User: How can a small helical protein cover greasy side chains on a target while satisfying the polar and charged groups around them? That is the problem at this site on the type IV secretion protein Rhs from Psychrobacter.

The target sequence: MSRKEIDCGNRHLTEKNNSDHKCIEVDAGRKLTSGEESLIKEMFGNNIDFKTVRIYNRKLWSKQKDTMAIAPNGSIYFAPKVHKKDFSLASDTSKHFFIHEMTHVWQHQNGQMVVLRAVSEQIFIEYPSQKLGLGHGAYKYELDQTKTLLDYGIEQQASIVADYWALKNGLHIELRNSIRATNRSEAYLTHYIIVVDEIIKK

The starting minibinder, of 71 residues: MSIEEVMKRLDKKVSKGDPDAIELAFLMKEAAEGEDPDAKKELAEFLEKLRKENREVYEEGKRLVDRWFGR

This is the structural model for those sequences.
């Protein structure tokens, strides 16, 4: 039901490809806007195929929290309370959120097992890190200039890219997953450039 | 079949938009994060539903849940 492009559920909706109307537009999700594409190109250049990306204004399942998006397969399901018709016109916090989720789209298009890696990393990295008091884990990160973006965990990568966008644009938004040292100087932007640009703009 | 191969098979179903594979993957993620005290119970309940309704996804999910959550 959820992914069917012709699942209208009743006869008062007609499929557009079947003469007059395309009811599957409601179930097929929306395409990225040109503003959204421009926002993401700032970070990724031409390394995301936008034609395959769909944005859904609905939960994937009832357990999805009202504040969450899920990006399981190269498309994004925003709970209605956090969905925007055009994220490029939304708040900086909403843009940061959108860039985080679009990084998962990039990861998917580059062959990463986004959700299953997130599960594995939570179990095998985050839990032991917390038990040993190490200060980093599946989400929290500290930049190491000797690493590239792909050396980080799947959720760390998305946080790093979104935080880089915020820092490079001089934005005053909370960088929740950056370890405290990364909040201190504009020189730290150079660390993000070193870690991120080589990978996401290739 | 190894755990890595099971992960790849389930991920392929996620990539194709299989609703059961997607829900399973996110229930495992919620259970792994440990912030929702009901998450492991909800995962177990969904697996039982899959056992009856989608055996292929059930077999892959059961293998991962047993390996990752001590089952």
């Amino acid at each position: 039901m959820s992914r069917k492009e012709i699942d209208c559920g009743n006869r008062h909706l007609t499929e557009k490809n079947n003469s007059d109307h395309k009811c599957i537009e409601v179930d097929a999700g929306r395409k990225l806007t040109s503003g959204e594409e421009s926002l993401i190109k700032e970070m990724f250049g031409n390394n995301i195929d936008f034609k395959t990306v769909r944005i859904y204004n609905r939960k994937l399942w009832s357990k999805q929290k009202d504040t969450m998006a899920i990006a399981p397969n190269g498309s994004i399901y925003f709970a209605p309370k956090v969905h925007k018709k055009d994220f490029s016109l939304a708040s900086d916090t909403s843009k940061h959120f959108f860039i985080h989720e679009m990084t998962h789209v990039w990861q998917h298009q580059n062959g990463q097992m986004v959700v299953l890696r997130a599960v594995s990393e939570q179990i095998f990295i985050e839990y032991p890190s917390q038990k040993l008091g190490l200060g980093h884990g599946a989400y929290k990160y500290e930049l190491d200039q000797t690493k590239t973006l792909l050396d980080y965990g799947i959720e760390q990568q998305a946080s790093i890219v979104a935080d880089y966008w915020a820092l490079k644009n001089g934005l005053h938004i909370e960088l929740r997953n950056s370890i405290r040292a990364t909040n201190r100087s504009e020189a730290y932007l150079t660390h993000y450039i070193i870690v991120v640009d080589e990978i996401i703009k290739k | 079949m190894s755990i890595e191969e099971v992960m790849k098979r389930l991920d392929k179903k996620v990539s194709k938009g299989d609703p059961d594979a997607i829900e399973l993957a996110f229930l495992m993620k919620e259970a792994a994060e440990g912030e929702d005290p009901d998450a492991k119970k909800e995962l177990a309940e969904f697996l039982e539903k899959l056992r009856k309704e989608n055996r292929e996804v059930y077999e892959e999910g059961k293998r991962l849940v047993d390996r990752w959550f001590g089952r």

Advisor: Burying nonpolar surface generally helps if the shapes match, while polar groups need partners to replace lost water. All structures and binding effects here are inferred by computation, not observed.

User: In the binder's first helix, D11 touches target M113 and V14 touches target P72. Does D11A with V14A compromise binding?

Advisor: Yes, predicted binding falls sharply. The pose shifts, putting A11 against target V115 and L116, and A14 against V115. The smaller side chains may no longer hold the helix in place. The starting design remains the current lead.

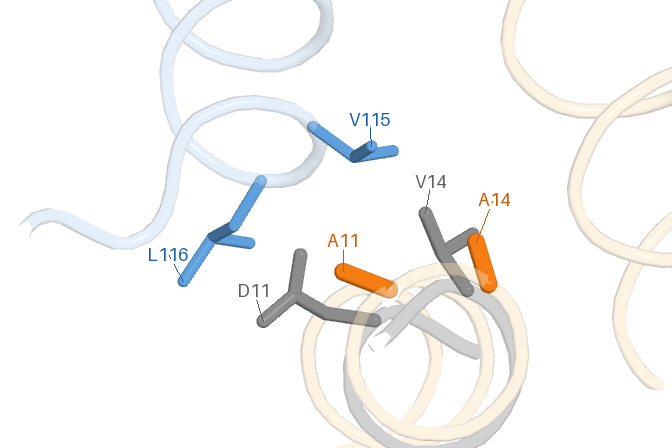
D11A and V14A near target V115 and L116, with the old binder overlaid on the new pose, old side chains gray, new ones orange and target residues blue. Each close-up shows one of several predicted models, with close polar atoms joined by dashes; the text goes by what most predictions agree on, which may be fewer bonds.

User: Binder A25, in the second helix, rests on target V115. What does A25G do to binding?

Advisor: Nothing notable in the prediction. Glycine only grazes target V115 and V119, suggesting the methyl group contributes little. The current lead keeps alanine.

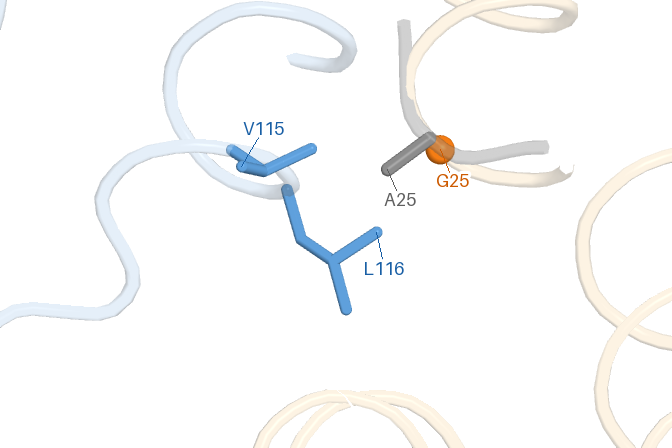
A25G beside target V115 and L116.

User: Binder D11 meets target M113, while R67 in the binder's fourth helix has no steady partner. Does D11R with R67I make the binder stickier?

Advisor: No, it is predicted to be far less sticky. This candidate has no reliable pose, so contacts cannot explain the loss.

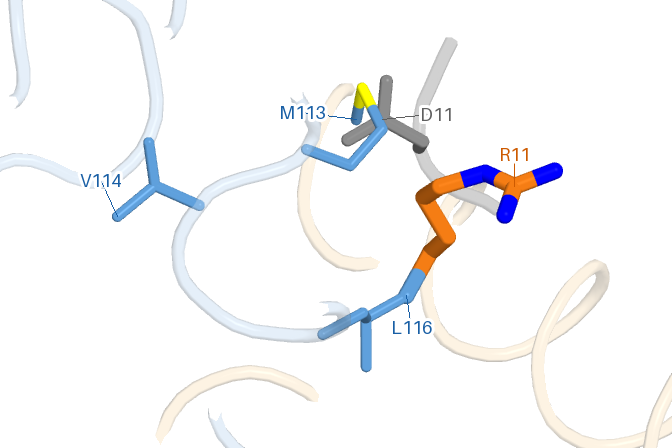
D11R with target M113, V114 and L116.

User: Characterise the effect of V14I, at the binder position touching target P72.

Advisor: Favourable: predicted binding improves. Isoleucine keeps target P72 and also reaches L116, so its extra carbon probably fills a nonpolar gap. This candidate becomes the current lead.

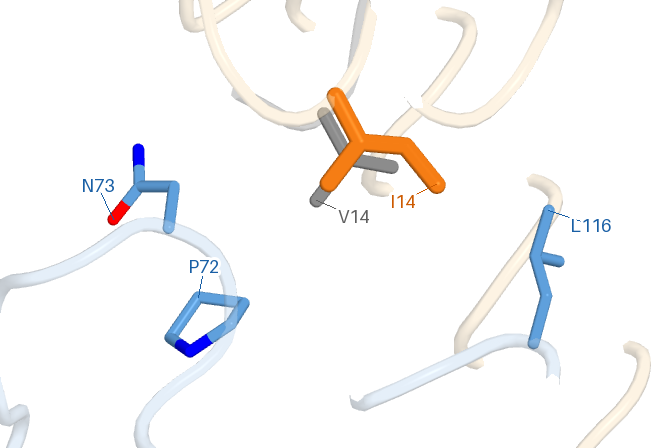
V14I among target P72, N73 and L116.

User: Binder M7, in the first helix, lies against target M113 and L116. Will the target be bound less tightly after M7W?

Advisor: Yes, much less tightly, by prediction. Tryptophan keeps both contacts and adds target S120, but binder E23 loses a hydrogen bond to target W61. The rigid ring may fit less comfortably than flexible methionine.

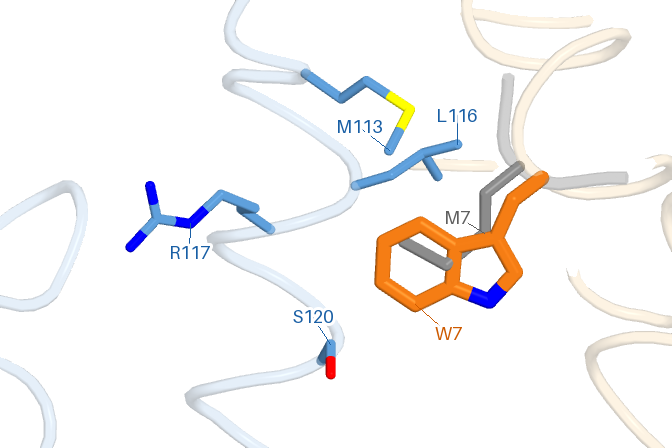
M7W with target M113, L116, R117 and S120.

User: Binder K8, in the first helix, grazes target M113, and E42, in the third, lies against target K63 and forms a salt bridge with it. Does K8L with E42D compromise binding?

Advisor: No, it is a predicted improvement, and both changes join the current lead. L8 settles against target M113, and D42 keeps the bridge. Binder I14 gains a backbone hydrogen bond to target N73, and binder E23 moves its hydrogen bonding from target W61 to S62. Better nonpolar cover of M113 may help, though neither change is tested alone.

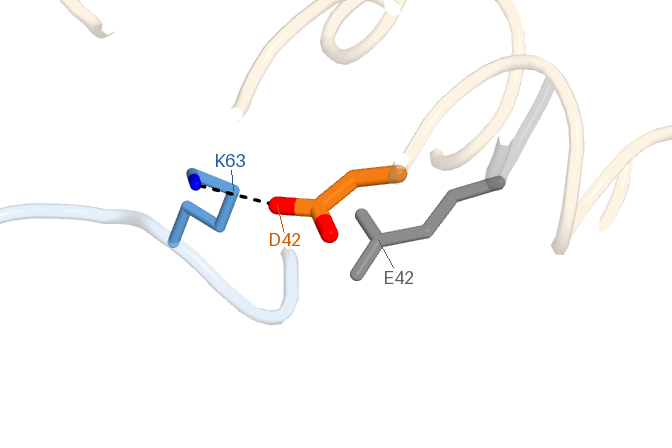
E42D beside target K63.

User: Binder A32, in the second helix, sits against target Q122 and I123. What does A32L do to binding?

Advisor: It greatly weakens predicted binding. Leucine adds target V119, but binder I14 loses its bond to target N73, and binder K29 loses a salt bridge to target E155. The extra bulk may wedge the surfaces apart.

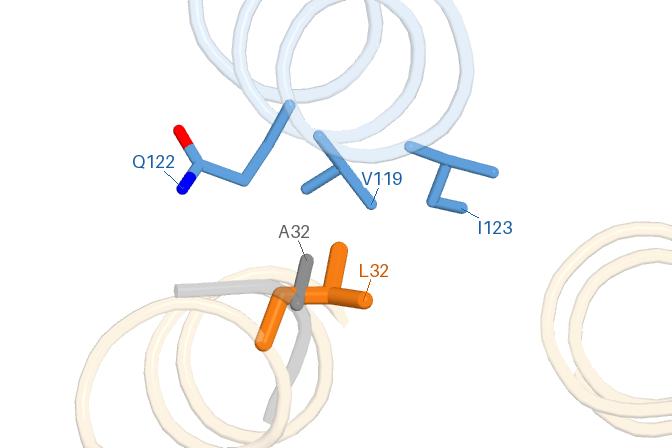
A32L with target V119, Q122 and I123.

User: In that same helix, binder F26 nestles among target W61, I70, P72 and V115. Does F26V, together with A32G beside target Q122 and I123, make the binder stickier?

Advisor: No, far less sticky in the model. V26 reaches only target L60 and W61, and G32 hardly meets its neighbours. Removing the ring probably leaves a hollow, although glycine may also loosen the helix.

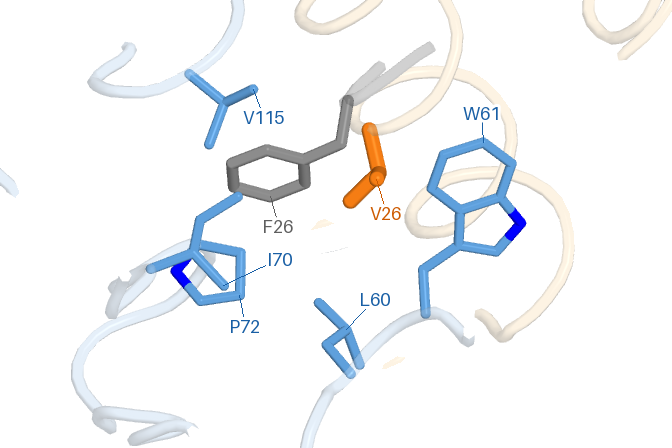
F26V with target L60, W61, I70, P72 and V115.

User: Binder F26 has those same neighbours in the current lead, and E30, a turn along, touches target W61. Characterise the effect of F26Y with E30D.

Advisor: Favourable: computed binding improves, and both changes carry forward. Y26 preserves the ring's contacts, while D30 keeps target W61 and adds a salt bridge to K63. That charge pairing is a plausible reason, but tyrosine's share cannot be separated.

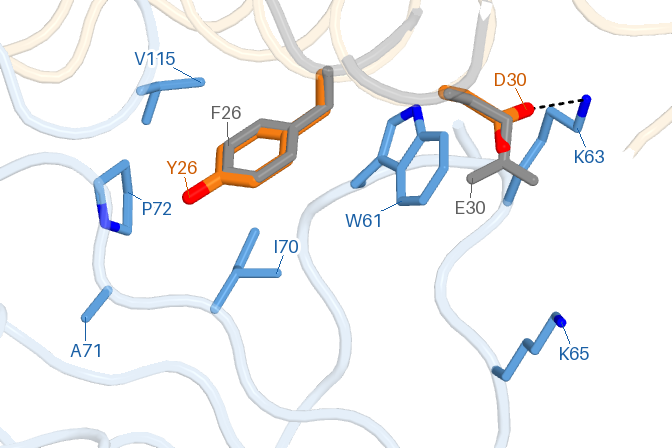
F26Y and E30D with target residues including W61, K63, I70, P72 and V115.

User: Binder L27 touches target W61. Binder K29 lies along target A118 and V119, hydrogen bonds to Y139 and pairs with E155. Will the target be bound less tightly after L27F with K29I?

Advisor: Yes, looser binding is predicted. F27 touches target W61 and K63, while I29 keeps only the nonpolar contacts. Losing lysine's charged tip likely costs something, though the new ring could also contribute.

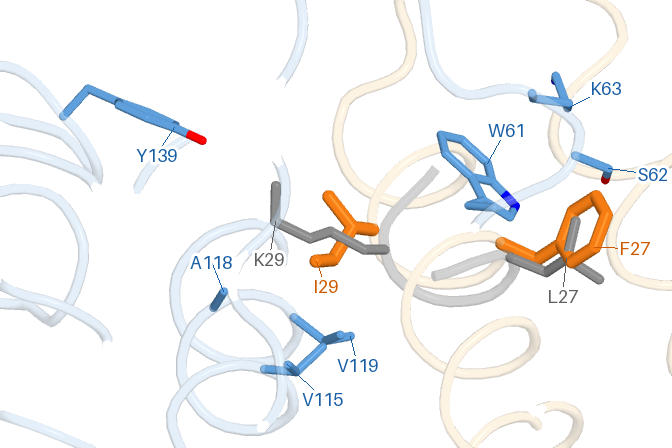
K29I and L27F with target residues including W61, K63, A118, V119 and Y139.

User: Binder E23, in the second helix, hydrogen bonds to target S62, and binder L27 leans on target W61. Does E23H with L27V compromise binding?

Advisor: Yes, modelled binding is weaker than the current lead's. Both new residues touch target W61, but the S62 bonds disappear, as do binder K29's links to target Y139 and E155. Those polar losses may explain the decline.

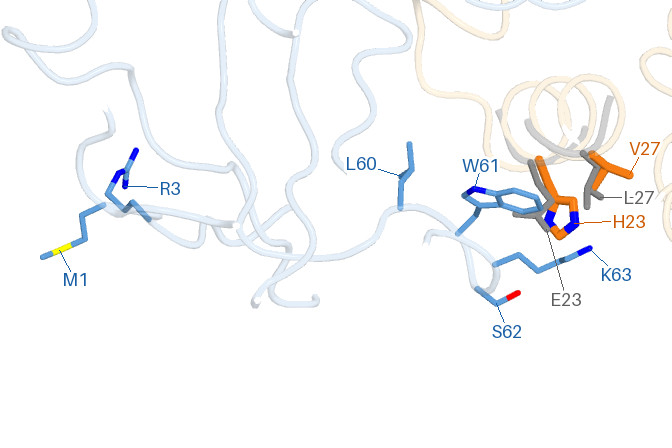
E23H and L27V with target residues including L60, W61, S62 and K63.

User: Binder W68, in the fourth helix, spans target L116, V119, S120, I123 and F124. What does W68Y do alongside E23I, which replaces the partner of target S62?

Advisor: The pair weakens predicted binding. Y68 misses target L116 and S120, while I23 trades hydrogen bonds for contact with target L60 and W61. Binder D30 also loses its bridge to target K63. Either change could be responsible.

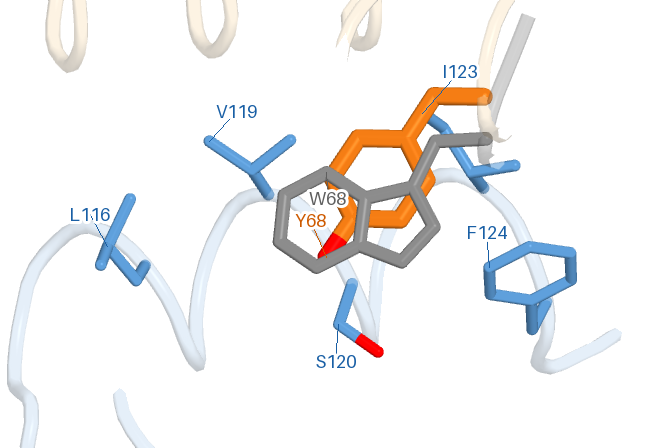
W68Y with target L116, V119, S120, I123 and F124.

User: Binder I14 contacts target P72 and L116, with a backbone hydrogen bond to N73. Does I14T make the binder stickier?

Advisor: No, it is expected to be much less sticky. Threonine merely brushes target P72 and N73. It is probably too small and polar for the space that isoleucine fills.

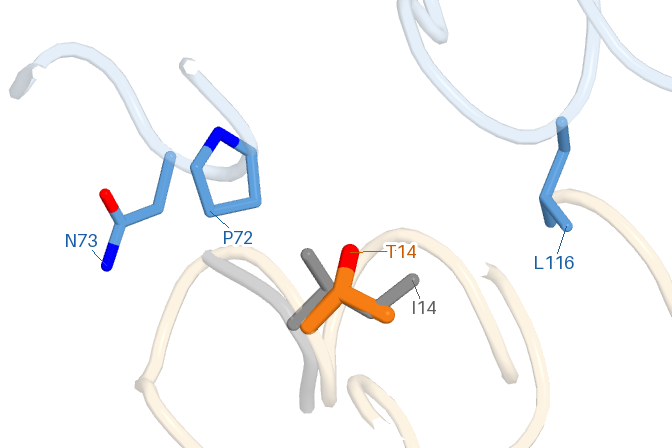
I14T among target P72, N73 and L116.

User: Binder D11 touches target M113, and binder W68 covers the target helix from L116 to F124. Characterise the effect of D11M with W68I.

Advisor: Strongly unfavourable: predicted binding suffers, and no dependable pose emerges. Losing the broad ring is a plausible cause, but there are no reliable contacts to confirm it.

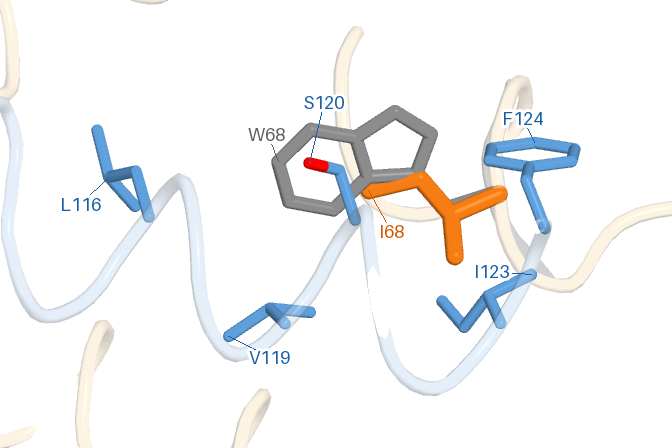
W68I, overlaid on the earlier design's pose, with target L116, V119, S120, I123 and F124.

User: Binder E35, in a loop, touches and hydrogen bonds to target H136. Will the target be bound less tightly after E35L, combined with D11S beside target M113?

Advisor: Yes, far less tightly in the prediction. S11 still meets target M113, but L35 finds no lasting partner, and hydrogen bonds to target N73 and Y139 also vanish. The lost polar links may matter, though the two changes cannot be disentangled.

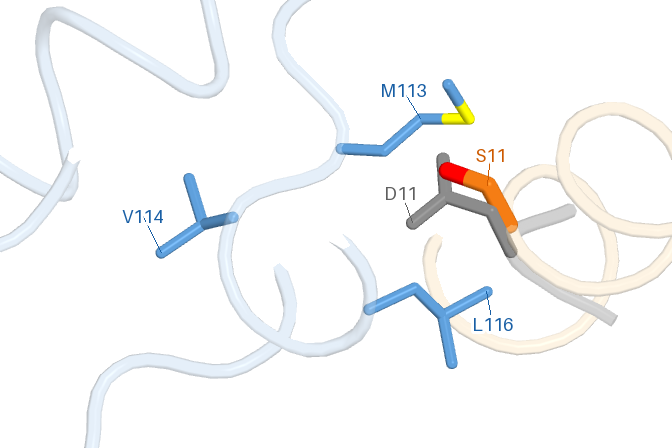
D11S with target M113, V114 and L116.

User: Binder S15, in the first helix, skims target N73 and H108, and M28, in the second, rests on target V119. Does S15A with M28I compromise binding?

Advisor: Yes, severely, according to the prediction. Both positions keep their neighbours, and binder W68 loses target L116, so the contacts explain little of such a large drop.

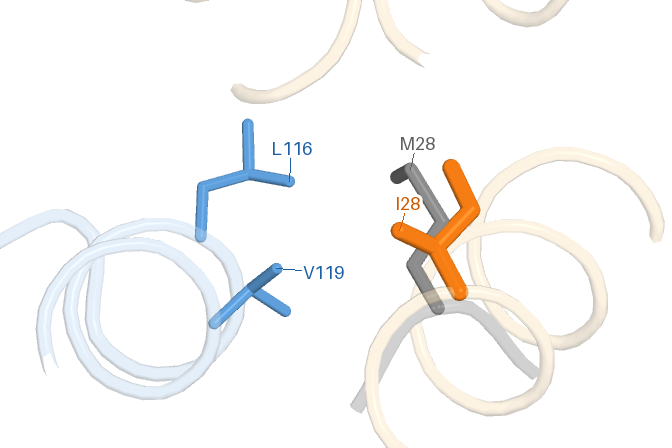
M28I beside target L116 and V119.

User: Which design comes out best, and what does this target want from a binder?

Advisor: The best carries K8L, V14I, F26Y, E30D and E42D. It is predicted to bind far better than the start, with a confidently modelled interface.

Its sequence: MSIEEVMLRLDKKISKGDPDAIELAYLMKDAAEGEDPDAKKDLAEFLEKLRKENREVYEEGKRLVDRWFGR

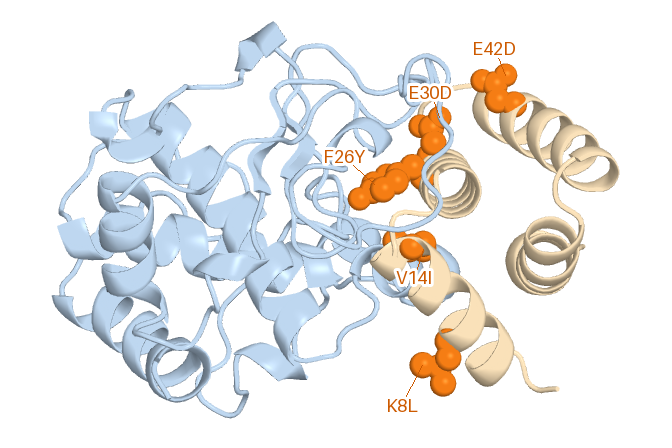
The whole final complex, with the target pale blue, the binder pale orange and side chains that differ from the start as orange spheres.

The predictions favour a closely fitted nonpolar centre. The clearest evidence supports isoleucine at binder position 14, between target P72 and L116. Paired changes also point to binder L8 against target M113, an aromatic ring at binder 26 among target W61, I70, P72 and V115, and binder W68 across the target helix.

Around that centre, they favour polar partners: binder E23 for target S62, binder K29 for target Y139 and E155, binder E35 for target H136, and binder D30, D36 and D42 for target K63. None of these is tested alone.

They disfavour added bulk as in M7W and A32L, a small polar residue at binder 14, and swapping those polar partners for greasy ones. Binder D11, S15 and M28 are also safer kept, since every candidate altering them fares far worse, though always with a second change present.